# Reviewing a nanobody against MreB

The target was the rod shape-determining protein MreB from Pseudomonadales, possibly a single domain of it.

Target sequence: MRKALTVELYVKVATDTFRISLLSEPGREQSFRSTEVFTTRRLLVGEFSIAENCLKKAIASVVGKSLIPKSVAVVIHPEEMVDGGLSQVEERIYRELCYGAGARKVALWVGKDLSPSELRKLLDKV

Starting nanobody: EVQLVESGGGVVQPGGSLRLSCVASRITRSLSIMAWYRQTPGNQRDWLATIIGPTRKFYADSVKGRFTVSRDNAKNTVYLQMNSLRPEDTALYYCRDDGNGYWGQGTLVTVSS

Structure prediction before any mutation:
Amino acid sequence: MRKALTVELYVKVATDTFRISLLSEPGREQSFRSTEVFTTRRLLVGEFSIAENCLKKAIASVVGKSLIPKSVAVVIHPEEMVDGGLSQVEERIYRELCYGAGARKVALWVGKDLSPSELRKLLDKV
Amino acid sequence: EVQLVESGGGVVQPGGSLRLSCVASRITRSLSIMAWYRQTPGNQRDWLATIIGPTRKFYADSVKGRFTVSRDNAKNTVYLQMNSLRPEDTALYYCRDDGNGYWGQGTLVTVSS
Repeated sequence: MRKALTVELYVKVATDTFRISLLSEPGREQSFRSTEVFTTRRLLVGEFSIAENCLKKAIASVVGKSLIPKSVAVVIHPEEMVDGGLSQVEERIYRELCYGAGARKVALWVGKDLSPSELRKLLDKV
Repeated sequence: EVQLVESGGGVVQPGGSLRLSCVASRITRSLSIMAWYRQTPGNQRDWLATIIGPTRKFYADSVKGRFTVSRDNAKNTVYLQMNSLRPEDTALYYCRDDGNGYWGQGTLVTVSS
């Protein structure tokens, strides 16, 4: 199987919001605020279907509504509600969110913002 | 605000099966992230299984292959099918709305000869 057209995205998650940039264009971050609330008091992604719908639309917007077949790889980076680290359940929620939104390859990151080279290293390990 | 009530616990012999139910009421939000936990005396609650939406499921290693989580949204009910039960599965079993942080009251499962 050929992997000629892979789109690599950096997806940051905040309250009811995804901020997305292409790894190839790190200075062109786009912000997508959900029209419905997905963040709860307990979880940043507490309303999964709402968040998945928002992220699916956001990825489609960033990748372009081209009919060109593209494989999507995501580094997902929750920026809030991460004190003490993520539970197993939280980690799985983020991975399932990305897969449901159209990603074929997902890496999870918590911490300070990563450079494009650091992001590619994470995606290479998946 | 959501109320979760577990049922189906009881006494069973090793190797037996039980199906637990968790009925949700007073629902004001989607219950998209539901989970099962258990607790033995003097210990923390251990996570067992999660169901996200209608079909996405994942399990703790200790129960994978023996326990199955499922849901029936028409009945606002989440199930835990427990097979090949062992004495170490003896615990108070809780369902939880992980998305919103609400717990049920628990149902007791005892596995003994």

The site comprised a target loop stretch from V37 to E47 and a helical surface where hydrophobic F48, V89 and I93 lay among charged E52, R92 and E96. Numbering is sequential along each chain, with no antibody scheme applied.

All structures and binding effects here came from computation rather than measurement. Each mutant carried one swap in the incumbent, the best nanobody up to that point.

## S32→Y

In CDR1, S32 hydrogen-bonded to the backbone of target F48. Tyrosine gave far lower predicted affinity and was dropped. The mutant had no reliable pose, perhaps because a rigid ring could not fit so near the target's backbone.

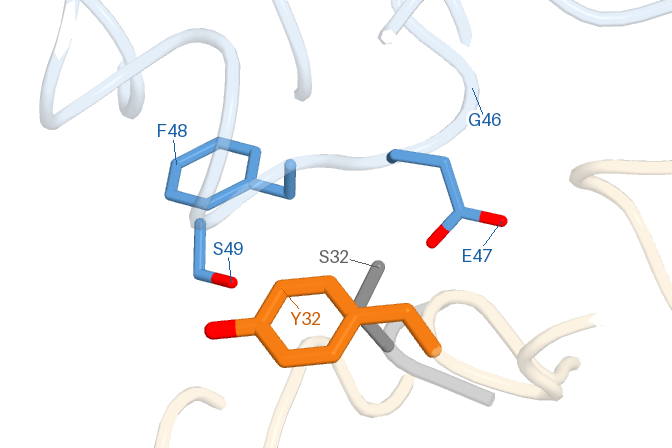
S32→Y near target G46, E47, F48 and S49, with the old side chain gray, the new one orange and target residues blue. Here and below, any dashes link polar atoms that lie close in one sampled model; the text counts only contacts that most of the models share.

## G99→S

The backbone of CDR3 residue G99 hydrogen-bonded to target T40. With serine, predicted affinity was far higher, and this mutant became the incumbent. S99 kept that bond, rested against target T40 and G46, and hydrogen-bonded to the backbones of R42 and G46. Binder N100 also gained a backbone bond to target R41. A small polar side chain probably helped fasten CDR3 along the target loop.

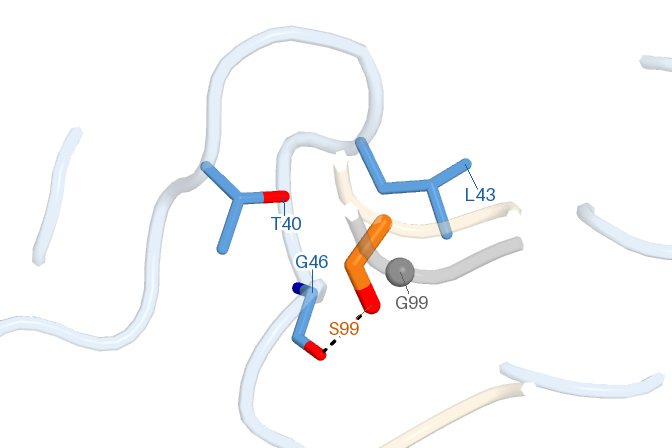
G99→S beside target T40, L43 and G46.

## I52→V

I52 in CDR2 lay against target F48. Shortening it to valine lowered predicted affinity, so the incumbent stood. Valine still touched F48, but with one carbon fewer it probably covered less hydrophobic surface.

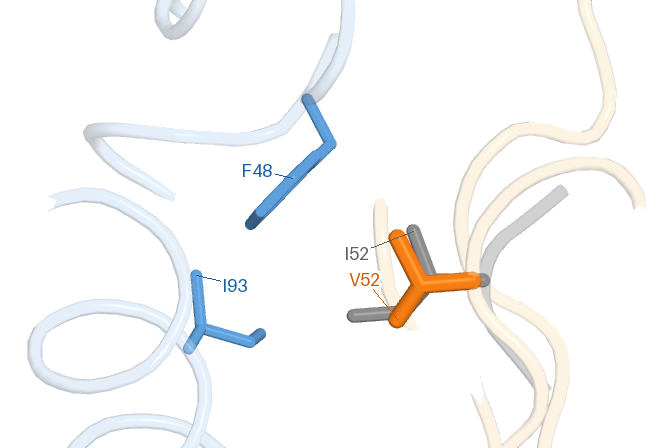
I52→V with target F48 and I93.

## S30→R

S30 in CDR1 only grazed target E47. Predicted affinity was about the same with arginine, which was not adopted. R30 formed a salt bridge with E47, whose benefit may have been offset by the cost of shedding water and fixing a flexible side chain.

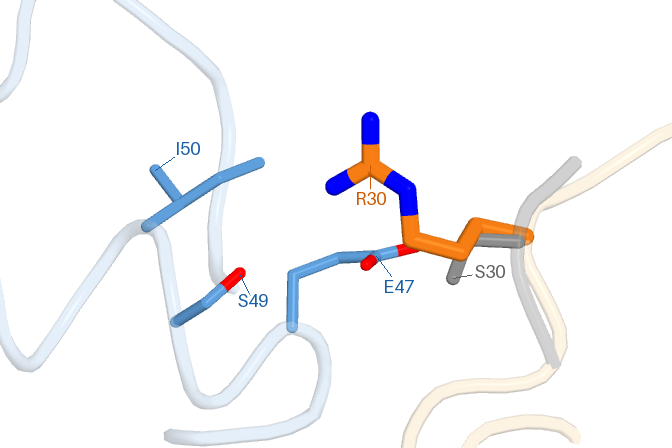
S30→R near target E47, S49 and I50.

## I52→L

This swap moved the branch point of I52, which contacted target F48. Predicted affinity rose, and leucine was carried forward. L52 reached target E96 as well as F48. Binder I33 gained contacts with target L43 and F48, and binder R56 bonded to the E96 backbone, although binder S32 lost its bonds to the target backbone. Together with the valine result, this suggested that reach and shape mattered here.

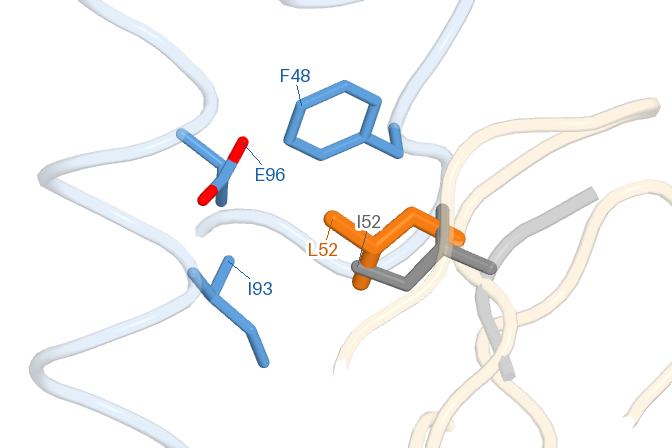
I52→L beside target F48, I93 and E96.

## D98→F

CDR3 residue D98 brushed target R42, L43 and V89. Phenylalanine left predicted affinity essentially unchanged and was not kept. Its ring nestled against target L43, V89, E90 and I93, while binder I33 lost contact with L43. The new packing may have partly replaced existing packing.

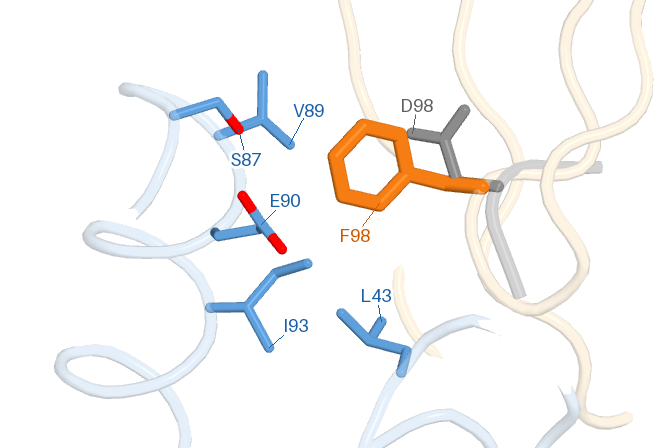
D98→F among target L43, S87, V89, E90 and I93.

## S99→E

Binder S99 engaged target T40, R42 and G46. Predicted affinity fell sharply with glutamate, so serine stayed. No dependable binding arrangement emerged. A longer, charged side chain probably could not occupy serine's snug place against the loop.

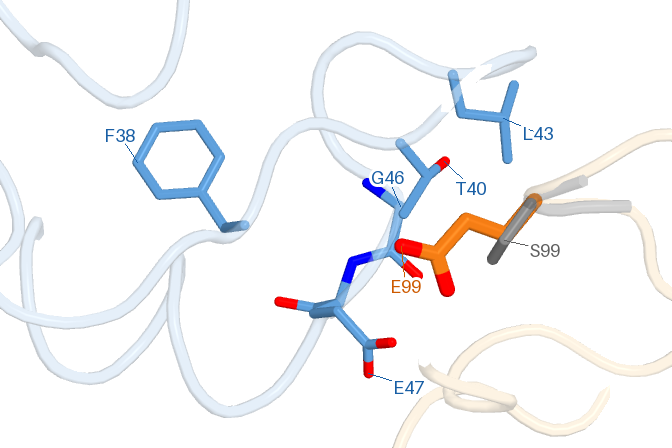
S99→E laid onto the earlier design's pose, near target F38, T40, L43, G46 and E47.

## N100→T

N100 in CDR3 made only glancing contact with target T40, R41 and R42. The threonine mutant had far lower predicted affinity and was discarded. T100 still skimmed R41 and R42, and the modest contact changes elsewhere did not explain so large a loss.

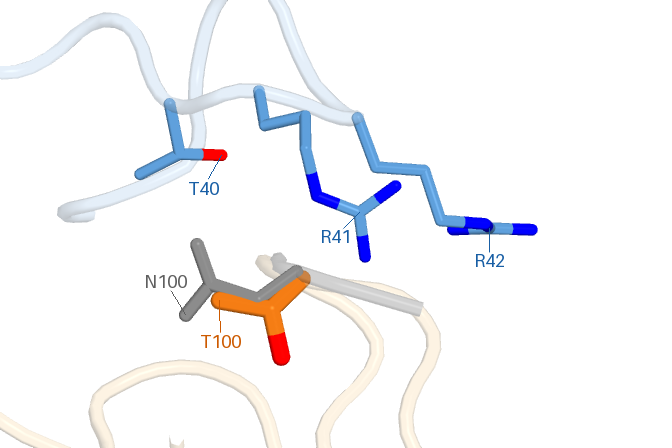
N100→T near target T40, R41 and R42.

## R56→Y

From CDR2, R56 formed salt bridges with target E52 and E96 and hydrogen-bonded to the E96 backbone. Predicted affinity was lower with tyrosine, and arginine remained. Y56 leaned on target F48 and hydrogen-bonded to E52, but a neutral ring apparently could not replace a positive charge between two carboxylates.

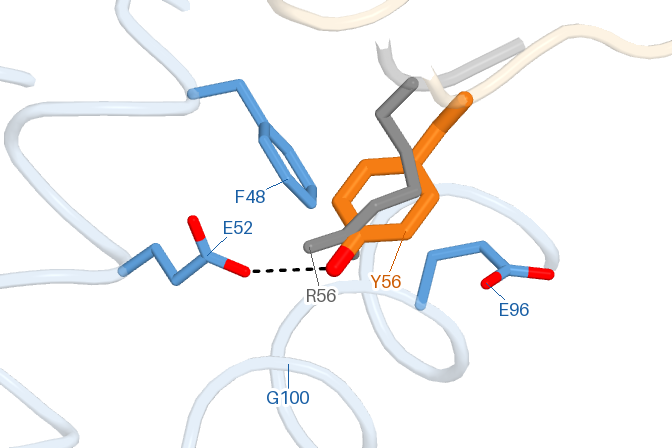
R56→Y with target F48, E52, E96 and G100.

## S32→R

In the incumbent, S32 hydrogen-bonded to target E47. Arginine made no appreciable difference to predicted affinity and was set aside. A salt bridge to E47 replaced the hydrogen bond, seemingly an even trade. Flexibility may have let arginine fit where tyrosine had not, though the two were tested in different backgrounds.

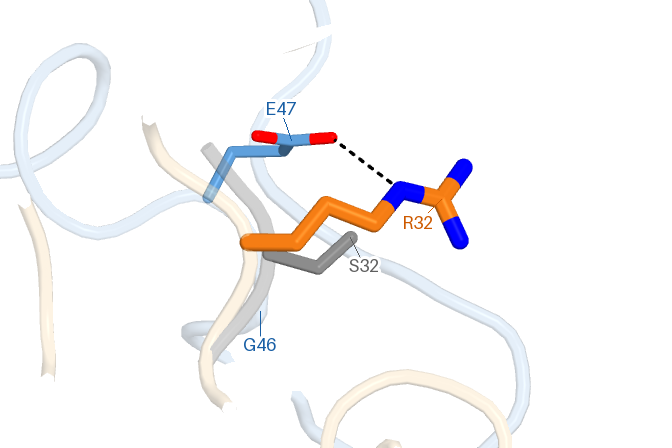
S32→R beside target G46 and E47.

## F58→Y

F58 in CDR2 sat against target V89 and R92. Adding a hydroxyl made predicted affinity far lower, so phenylalanine was retained. Y58 kept R92 and both touched and hydrogen-bonded to target E96, but lost V89. Binder R56 also lost its bond to the E96 backbone. Satisfying the hydroxyl may have shifted the ring and disturbed the neighboring arginine.

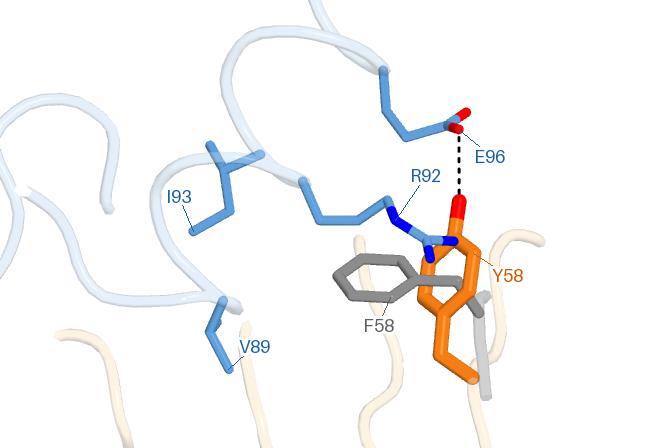
F58→Y with target V89, R92, I93 and E96.

## T50→K

CDR2 residue T50 scarcely reached target V89. Lysine brought a steep drop in predicted affinity and was rejected. The mutant could not be placed with confidence, possibly because a long, charged side chain was crowded against a hydrophobic surface.

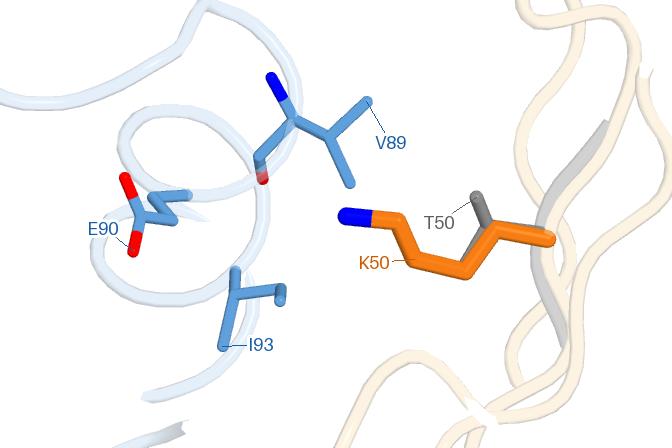
T50→K laid onto the earlier design's pose, near target V89, E90 and I93.

## S30→R with L52 present

Binder S30 still only grazed target E47. This time arginine gave higher predicted affinity, and the mutant became the incumbent. R30 lay along target V37 and E47, and the backbone of binder L31 gained a hydrogen bond to E47. Since the earlier salt bridge had brought no gain, packing and backbone bonding were the likelier causes. L52 may have altered how CDR1 met the target.

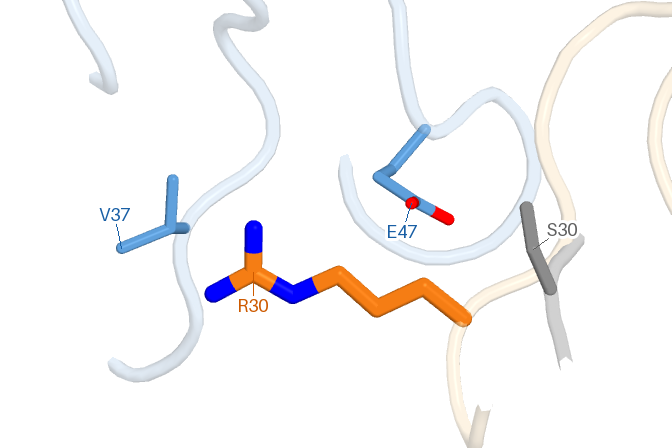
S30→R beside target V37 and E47.

## R30→I

Binder R30 rested on target V37 and E47. Predicted affinity was much lower with isoleucine, leaving the incumbent in place. I30 made no lasting target contact, and binder L31 lost its bond to E47. The shorter, branched side chain probably lacked the reach, and a new salt bridge from binder R29 to E47 did not compensate.

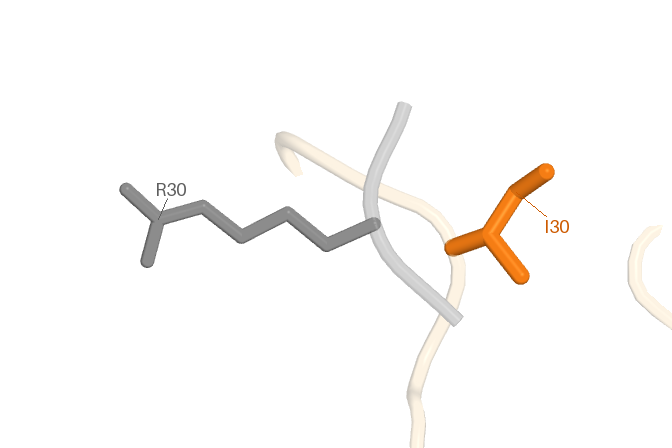
R30→I with the old binder laid onto the new pose and no target residue close enough to draw.

## G53→V

G53 in CDR2 lightly touched target S49. Predicted affinity held roughly steady with valine, and glycine stayed. V53 only brushed target F48 and S49, suggesting a peripheral position with room for a side chain but little to grip.

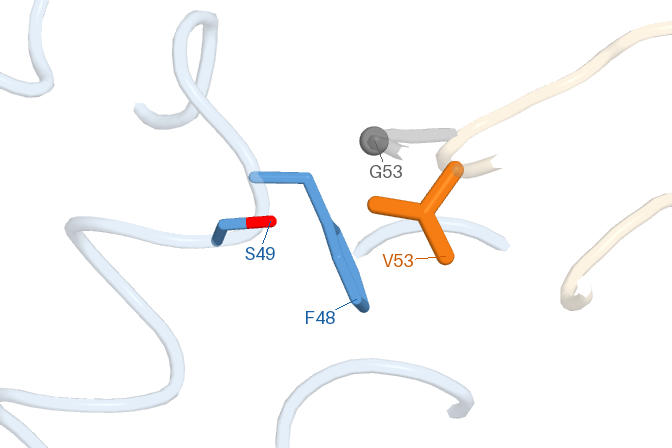
G53→V near target F48 and S49.

## T50→V

Binder T50 had only faint contact with target V89. The valine mutant showed about the same predicted affinity and was not taken forward. Its contact with V89 was similarly faint, and binder F58 lost its packing there. Alongside the lysine result, this suggested that compact size or neutrality mattered more than the hydroxyl.

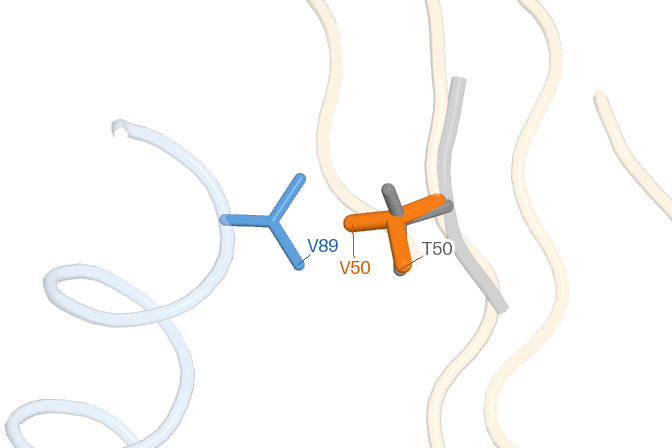
T50→V beside target V89.

## S99→N

Binder S99 fitted against target T40 and G46 and hydrogen-bonded to T40 and the backbones of R41, R42 and G46. Asparagine lowered predicted affinity greatly and was dropped. N99 kept only the G46 contacts, and binder R30, L31 and I33 each lost a partner. As with glutamate, the larger side chain probably pushed CDR3 off the loop.

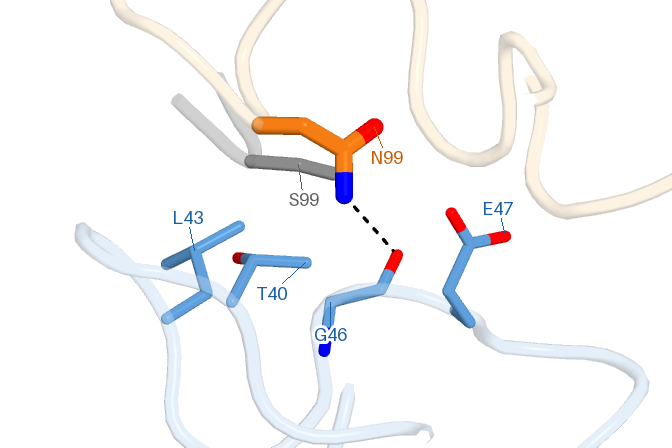
S99→N with target T40, L43, G46 and E47.

## The final design: S30→R, I52→L and G99→S

The best design combined these three swaps and had far higher predicted affinity than the start, with a confidently modelled interface.

Final sequence: EVQLVESGGGVVQPGGSLRLSCVASRITRRLSIMAWYRQTPGNQRDWLATILGPTRKFYADSVKGRFTVSRDNAKNTVYLQMNSLRPEDTALYYCRDDSNGYWGQGTLVTVSS

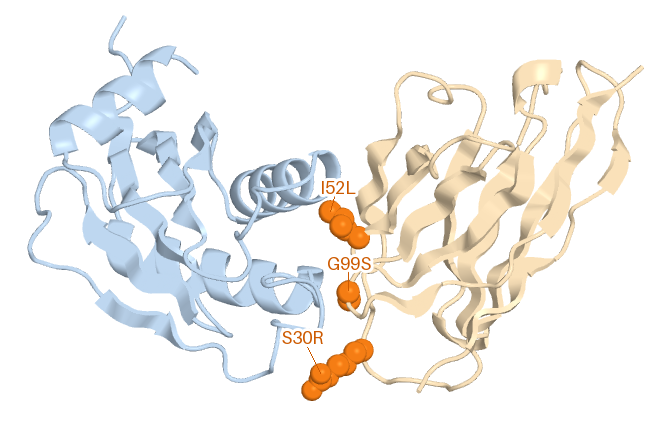
The final complex, with the target pale blue, the binder pale orange and the side chains from S30→R, I52→L and G99→S as orange spheres.

## What this target wants from a binder

Along the target's T40–G46 loop, the predictions favored close backbone bonding from CDR3, with serine at binder position 99 and asparagine at 100. On the helices, they favored hydrophobic cover: binder I33 and L52 over target F48 and I93, and binder W47 and F58 over target V89, although I33 and W47 were never varied. Arginine suited binder position 56, between target E52 and E96, and position 30, against target V37 and E47, once L52 was present.

The predictions disfavored glutamate or asparagine at binder position 99, threonine at 100, tyrosine at 32, 56 or 58, lysine at 50, valine at 52 and isoleucine at 30. An added salt bridge to target E47 or an aromatic ring at binder position 98 brought no predicted gain, so preserving the fit along the loop appeared to matter more than simply adding contacts.